# Mutating a minibinder against the ATP synthase epsilon chain

The target was the ATP synthase epsilon chain from an Elusimicrobiota bacterium.

Target sequence: MNKLLLTILTPNRVLVENLEVESITIPAWDGEMCVLPGHIPYMAQLREGILKYKNGTDEEYISIFWGFFEVYKNKVTILAEDANTPKEIDEEKTRQEYQRAKDALISGGKKESMDELEAQMKKMMINLKLMNIRPKKKNN

Starting binder: MSRRRRRIRRRRLRRRYERKFGEAVAIYLEYKKAKAKGADKETLRKILERLGVVMKEQRKIEFKLR

A model of the two together, with the target as the first chain:
Amino acid sequence: MNKLLLTILTPNRVLVENLEVESITIPAWDGEMCVLPGHIPYMAQLREGILKYKNGTDEEYISIFWGFFEVYKNKVTILAEDANTPKEIDEEKTRQEYQRAKDALISGGKKESMDELEAQMKKMMINLKLMNIRPKKKNN
Amino acid sequence: MSRRRRRIRRRRLRRRYERKFGEAVAIYLEYKKAKAKGADKETLRKILERLGVVMKEQRKIEFKLR
Repeated sequence: MNKLLLTILTPNRVLVENLEVESITIPAWDGEMCVLPGHIPYMAQLREGILKYKNGTDEEYISIFWGFFEVYKNKVTILAEDANTPKEIDEEKTRQEYQRAKDALISGGKKESMDELEAQMKKMMINLKLMNIRPKKKNN
Repeated sequence: MSRRRRRIRRRRLRRRYERKFGEAVAIYLEYKKAKAKGADKETLRKILERLGVVMKEQRKIEFKLR
């Protein structure tokens, strides 16, 4: 009993499939939840936040925007509305889009469109948080 | 809006939330079954698209319950 198999699914793609990892820290509904090999079967909602997984000395981080997860026989499946790796995020573009969304919210409009804009801003905030947690790569 | 109306609205939203979660799980089980049978990537993608719609609807309900 030594490894988990991690799979991360979104509506658009399979981000990660059957990746061997030693532990996974999941932004579960009631708070962060650490899953280790031997964990009992479990299914619960995710909140927006950062998923971390570890394998040896490697720690990797993924932004998660909504969904649920299943733990079963050392397989962990994340089903997310949206999920991004640090390499996929353009930090400067995301800051600009966040500011444009914030300005649009101040200008007002339909309450329903404002709710959608607020949700979009939460997604951008989590992506920016991911960039602050992950050490910068050498190409910067 | 009255306090009674707010309580009724929250109970209805909570019930809708629970139904949507059940729908999402059912679609996920459909995905697992299709994958086990060797369904092609386009079929699996379409199932995941349906799952995404339900998850988005569920998220919108959850945000209202906050």

All structures and binding changes described here came from computational predictions of each variant's interface, not from experiments.

## Mutant 1

K32→R/R59→L/E62→D was predicted to be highly damaging, and no reliable binding pose emerged. In the starting binder, K32 on the first helix formed a salt bridge with target E70. On the second helix, R59 paired with target E81, and E62 lay against target W29 and W66. Leucine cannot keep the E81 pairing, one possible cause.

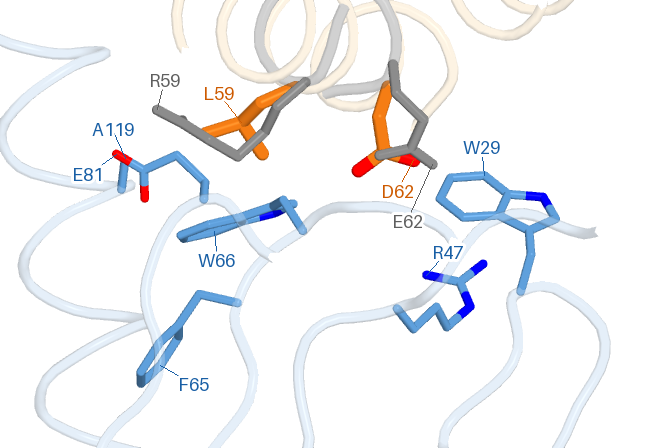
R59→L and E62→D near target W29, W66 and E81, with old side chains gray, new ones orange and target residues blue. Only one of the repeated predictions is pictured each time, with dashes for its possible hydrogen bonds; the discussion ignores those that don't recur across predictions.

## Mutant 2

The calculation strongly disfavored L48→F/K56→R, leaving its placement uncertain. These second-helix residues had touched target L9 and E81, respectively. Arginine preserves the charge at 56, so the bulky ring at 48 seemed the likelier problem.

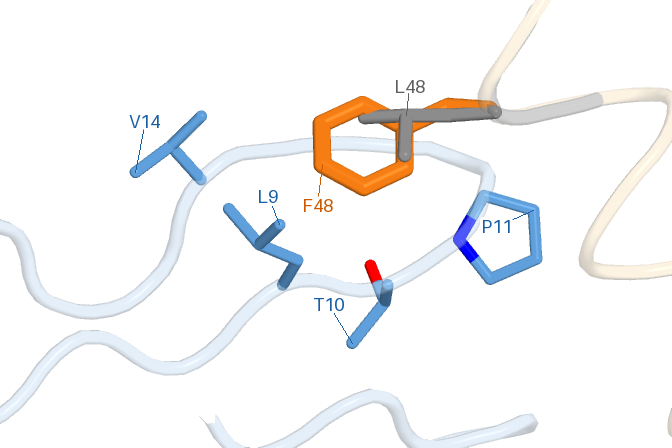
L48→F overlaid on the earlier pose, near target L9, T10 and P11.

## Mutant 3

Q58→W/E62→V was expected to reduce affinity sharply. The tryptophan reached target Q45, G67 and F68 but gave up glutamine's hydrogen bond to Q45, while valine kept only the contact with target W66. Binder Y17, F21 and L51 also lost contacts, suggesting that the large ring disturbed its neighbors.

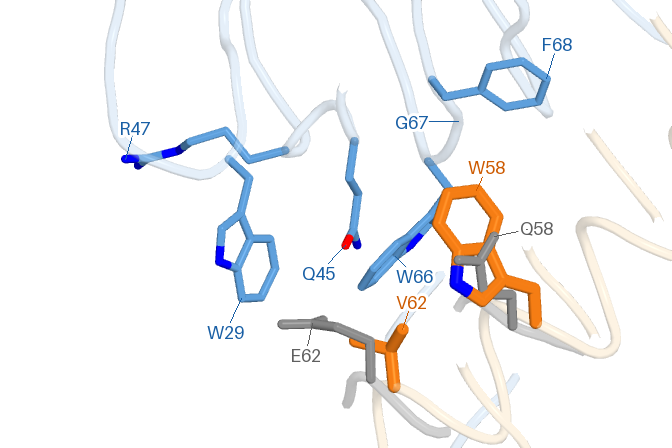
Q58→W and E62→V beside target Q45, W66, G67 and F68.

## Mutant 4

L51→I/K56→N/F63→D was predicted to bind much more weakly. All three second-helix positions loosened: I51 only grazed target F68 and L79, N56 hardly reached target E81, and D63 lost phenylalanine's packing against target A119 and K122.

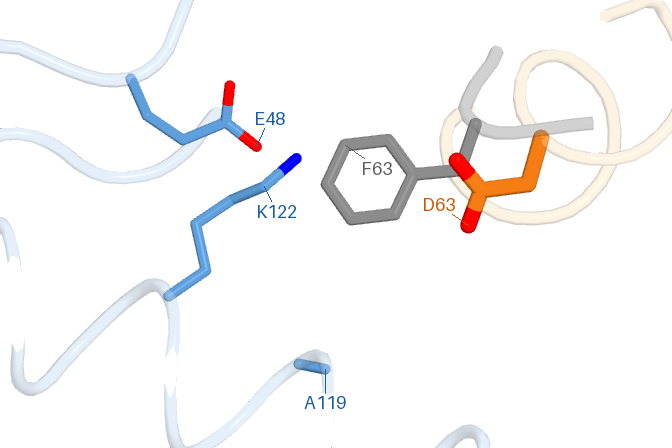
F63→D near target E48, A119 and K122.

## Mutant 5

R59→K/R66→E was strongly disfavored by the calculation, with no dependable pose. Lysine could in principle still pair with target E81. The charge reversal at the binder's tail, where R66 had bridged to target E48, may have mattered more.

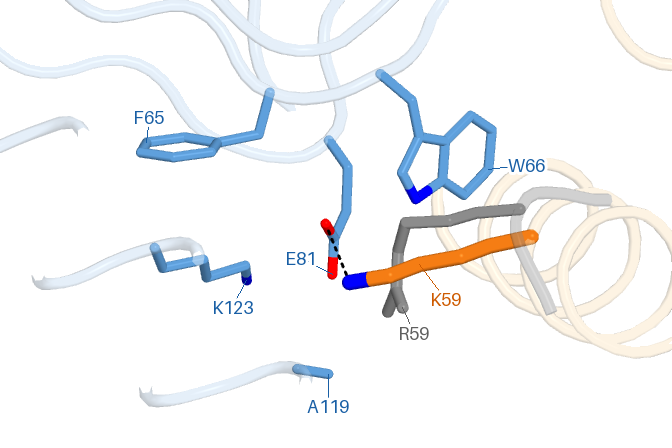
R59→K near target W66, E81 and A119.

## Mutant 6

For R45→K/L51→E/R59→E, the prediction was far worse binding, and the complex could not be placed with confidence. Binder R45 had merely brushed target P11. The glutamates were more plausible culprits, putting a charge where L51 had met hydrophobic target F68 and L79, and another acid opposite target E81.

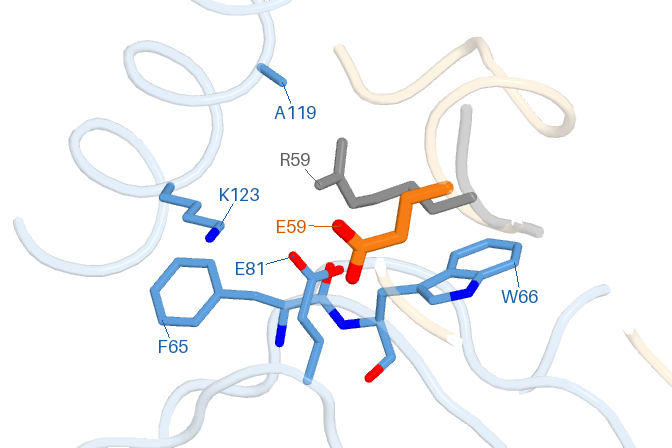
R59→E superimposed on the earlier pose, near target W66 and E81.

## Mutant 7

L51→W/Q58→H was predicted to bind more tightly and became the parent sequence. W51 retained leucine's contacts with target F68 and L79 and extended to P11, G67 and A80. H58 traded a hydrogen bond with target Q45 for one with W66. The broad indole plausibly filled this largely nonpolar patch better, though neither mutation was tested alone.

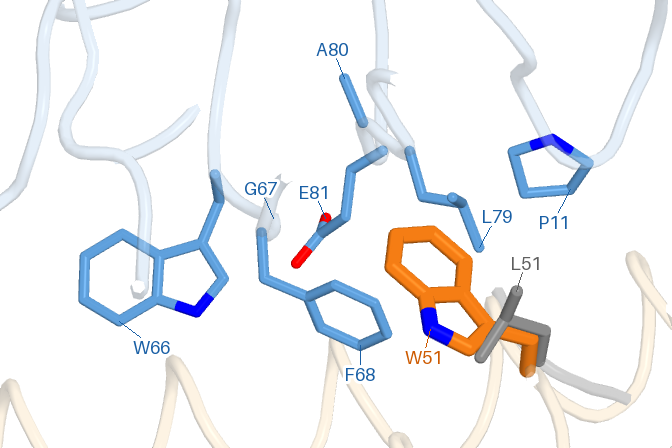
L51→W among target P11, G67, F68, L79 and A80.

## Mutant 8

Y17→W/R45→N/F63→N was expected to reduce affinity. On the first helix, replacing Y17 removed a hydrogen bond to target Q45. N45 found no steady partner, and the small, polar N63 gave up the ring's packing on target D115 and A119.

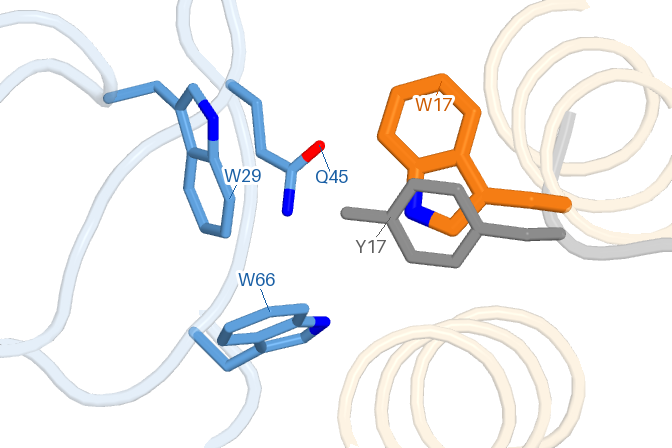
Y17→W near target W29, Q45 and W66.

## Mutant 9

Y28→F/D40→S was predicted to be tolerated, with essentially no change, and was not carried forward. On the first helix, F28 still nestled against target M43, F68, E70, T77 and L79, so tyrosine's hydrogen bond to E70 appeared dispensable. Binder loop position 40 had no lasting target contact either way.

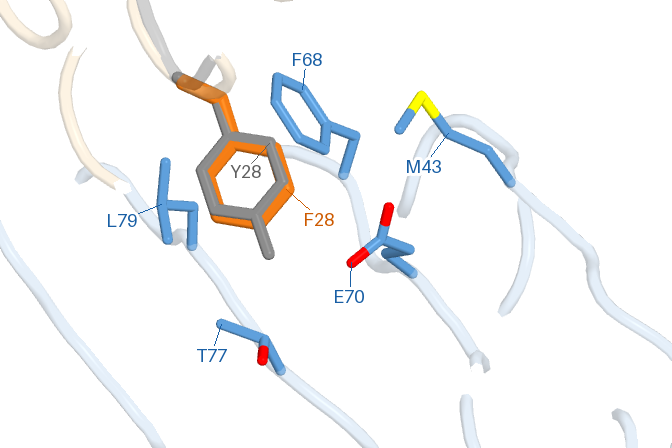
Y28→F against target M43, F68, E70, T77 and L79.

## Mutant 10

The calculation heavily disfavored Y28→F/L48→S/K60→R and found no convincing pose. F28 had just been tolerated, and binder K60 had no stable partner in the parent sequence. That pointed toward serine at 48, probably too small and polar to cover target L9.

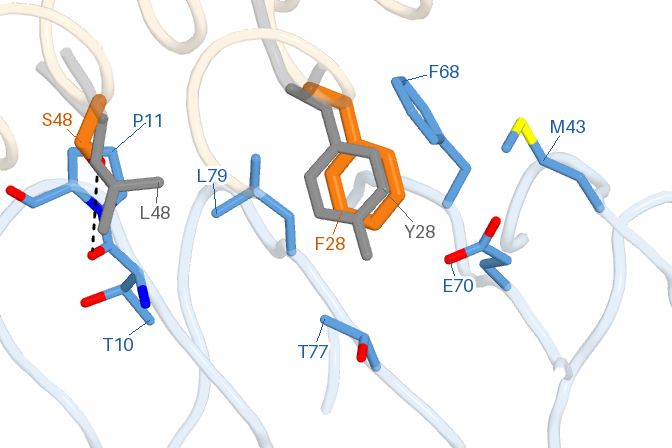
Y28→F and L48→S near target P11, M43, F68 and L79.

## Mutant 11

R45→H/R59→N was predicted to bind worse. H45 gained a hydrogen bond to the backbone of target P11, but neutral N59 lost the salt bridges to target E81 and E116. Binder H58 and E62 also left target W66, and these losses apparently outweighed the gain.

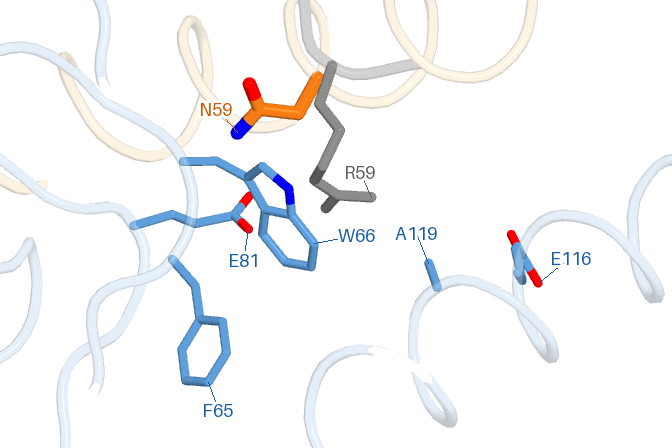
R59→N near target W66, E81 and E116.

## Mutant 12

Y28→F/M55→R/R59→K was predicted to be advantageous and became the new parent sequence. On the second helix, R55 kept methionine's contact with target W66 and added a salt bridge to E81, with which K59 also paired. F28 picked up target F69, and binder F21 and A24 settled against W66. Since F28 had previously made little difference, the basic pair was a plausible source of the gain.

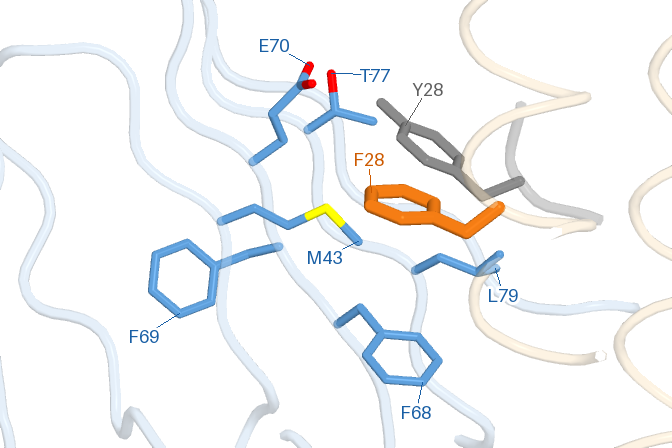
Y28→F beside target M43, F68, F69, E70 and L79.

## Mutant 13

F28→I/L29→P/K35→E was expected to reduce affinity severely, and its pose was unresolved. Each first-helix mutation carried a risk. Isoleucine removed the ring on target F68, proline could break the helix beside target M43, and glutamate turned a salt bridge with target E17 into likely repulsion.

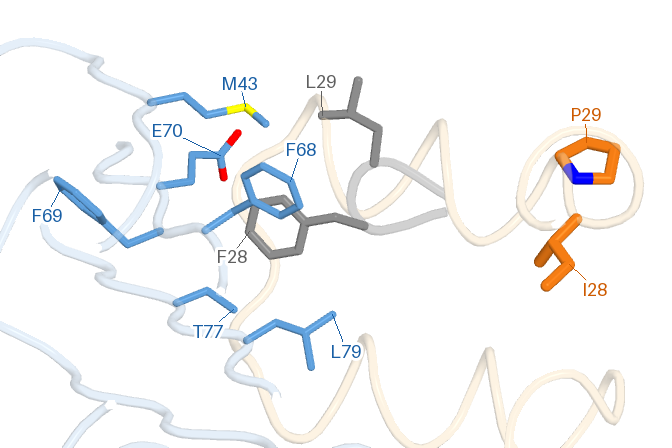
F28→I and L29→P mapped onto the earlier pose, near target M43, F68 and L79.

## Mutant 14

L29→I/F63→Y left predicted binding about the same, so the parent sequence stayed. Both swaps were conservative: I29 still touched target M43, while Y63 kept its ring on target A119 and also reached E116.

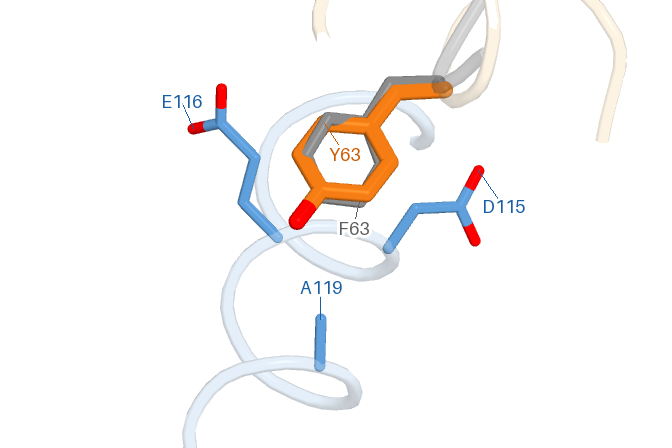
F63→Y near target D115, E116 and A119.

## Mutant 15

Y31→E/L48→R/H58→W was predicted to be very damaging and yielded no trustworthy pose. Binder Y31 and L48 had both covered target L9, a hydrophobic side chain poorly suited to charged partners. Tryptophan at 58, beside target W66, had also featured in mutant 3.

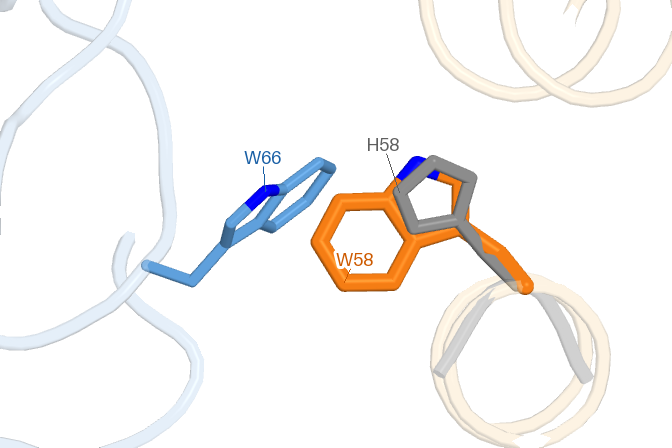
H58→W overlaid on the earlier pose, beside target W66.

## Mutant 16

V25→I/F28→Y/R55→L was predicted to bind far more weakly. I25 added a contact with target M43 and Y28 hydrogen-bonded to target E70 and T77, but L55 could not form a salt bridge with target E81. Binder F21 and A24 also slipped off target W66. Tyrosine and phenylalanine had seemed interchangeable at 28, making the lost arginine a stronger suspect.

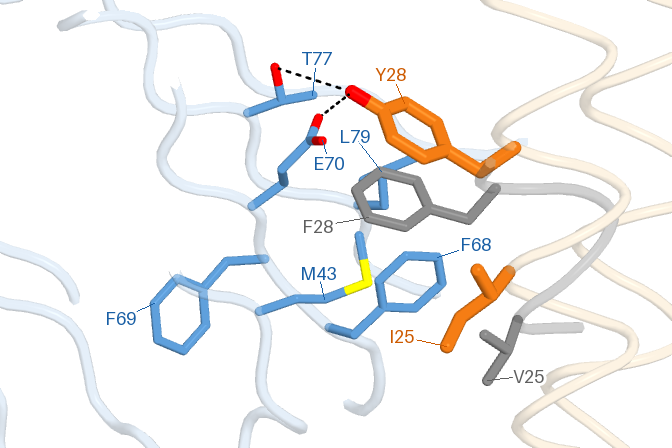
F28→Y and V25→I near target M43, F68, E70 and T77.

## Mutant 17

K35→V/R55→M/R66→A was strongly disfavored by the calculation. V35 lost the salt bridge to target E17, and M55 touched target G67 instead of W66 and E81. Binder R66 had only skimmed target D115. As in mutant 16, losing R55 coincided with binder F21 and A24 leaving target W66.

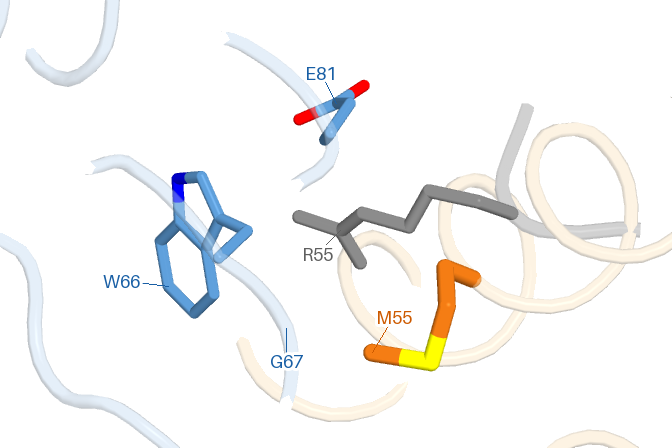
R55→M near target W66, G67 and E81.

## Mutant 18

A24→Q/W51→L was expected to reduce affinity greatly, with no credible pose. Leucine could not match tryptophan's reach from target P11 to E81. Yet the starting binder had docked with L51, so glutamine may also have crowded the first helix where A24 met target W66 and F68.

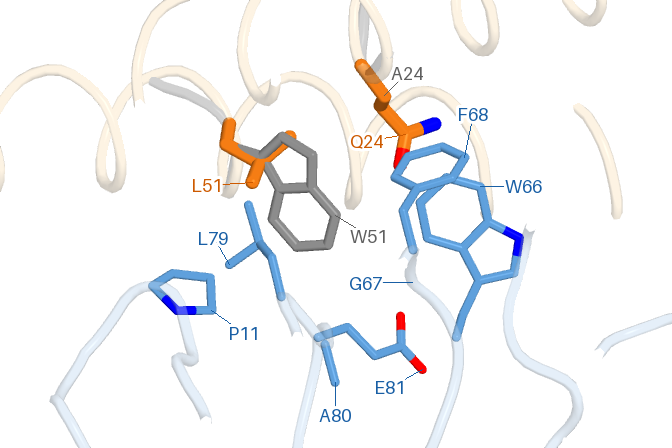
W51→L and A24→Q placed on the earlier pose, near target P11, W66, F68 and L79.

## Mutant 19

F28→L/K32→P was predicted to bind much worse. L28 lost target M43, F68 and E70, while P32 removed the salt bridge to E70 and probably strained the first helix. The binder shifted, bringing its N-terminal residues against target I40 and P41.

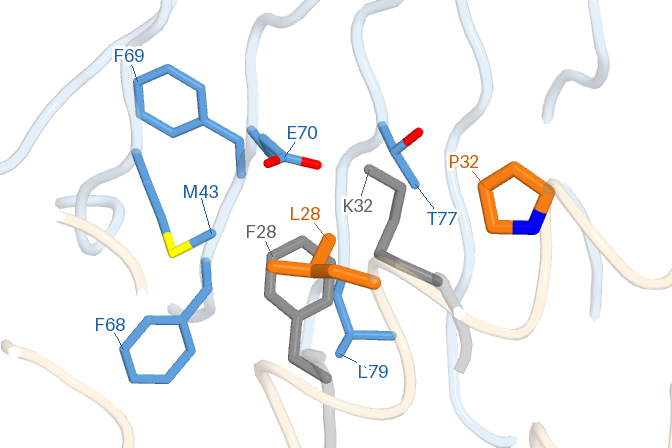
F28→L and K32→P near target M43, F68, E70 and T77.

## The best design and what the predictions favor

Mutant 12 was the best overall. It carried Y28→F/L51→W/M55→R/Q58→H/R59→K and was predicted to bind far better than the starting binder, with a confidently modelled interface.

Final sequence: MSRRRRRIRRRRLRRRYERKFGEAVAIFLEYKKAKAKGADKETLRKILERWGVVRKEHKKIEFKLR

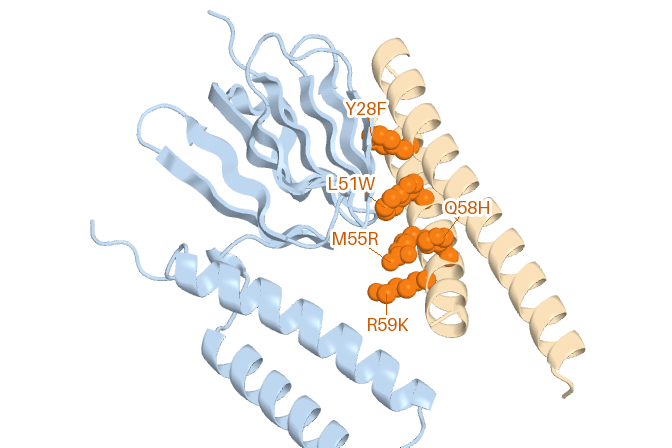
The final complex, with the target pale blue, the binder pale orange and side chains that differ from the start as orange spheres.

The predictions favored a hydrophobic core over target W66, F68 and L79, built from tryptophan at binder position 51 and an aromatic ring at 28, supported by F21, V25 and a small A24. Binder Y31 and L48 covered target L9, H58 rested on target W66, and either phenylalanine or tyrosine at 63 suited target A119.

Around that core, the favored designs met target acids with basic side chains: K32 at E70, K35 at E17, and R55 and K59 at E81.

Most mutations came in groups, so individual blame remains an inference. Still, the predictions argued against replacing L48, losing the rings at 28, 51 or 63, placing tryptophan at 58, removing the positive charges that face those acids, or putting proline in the first helix.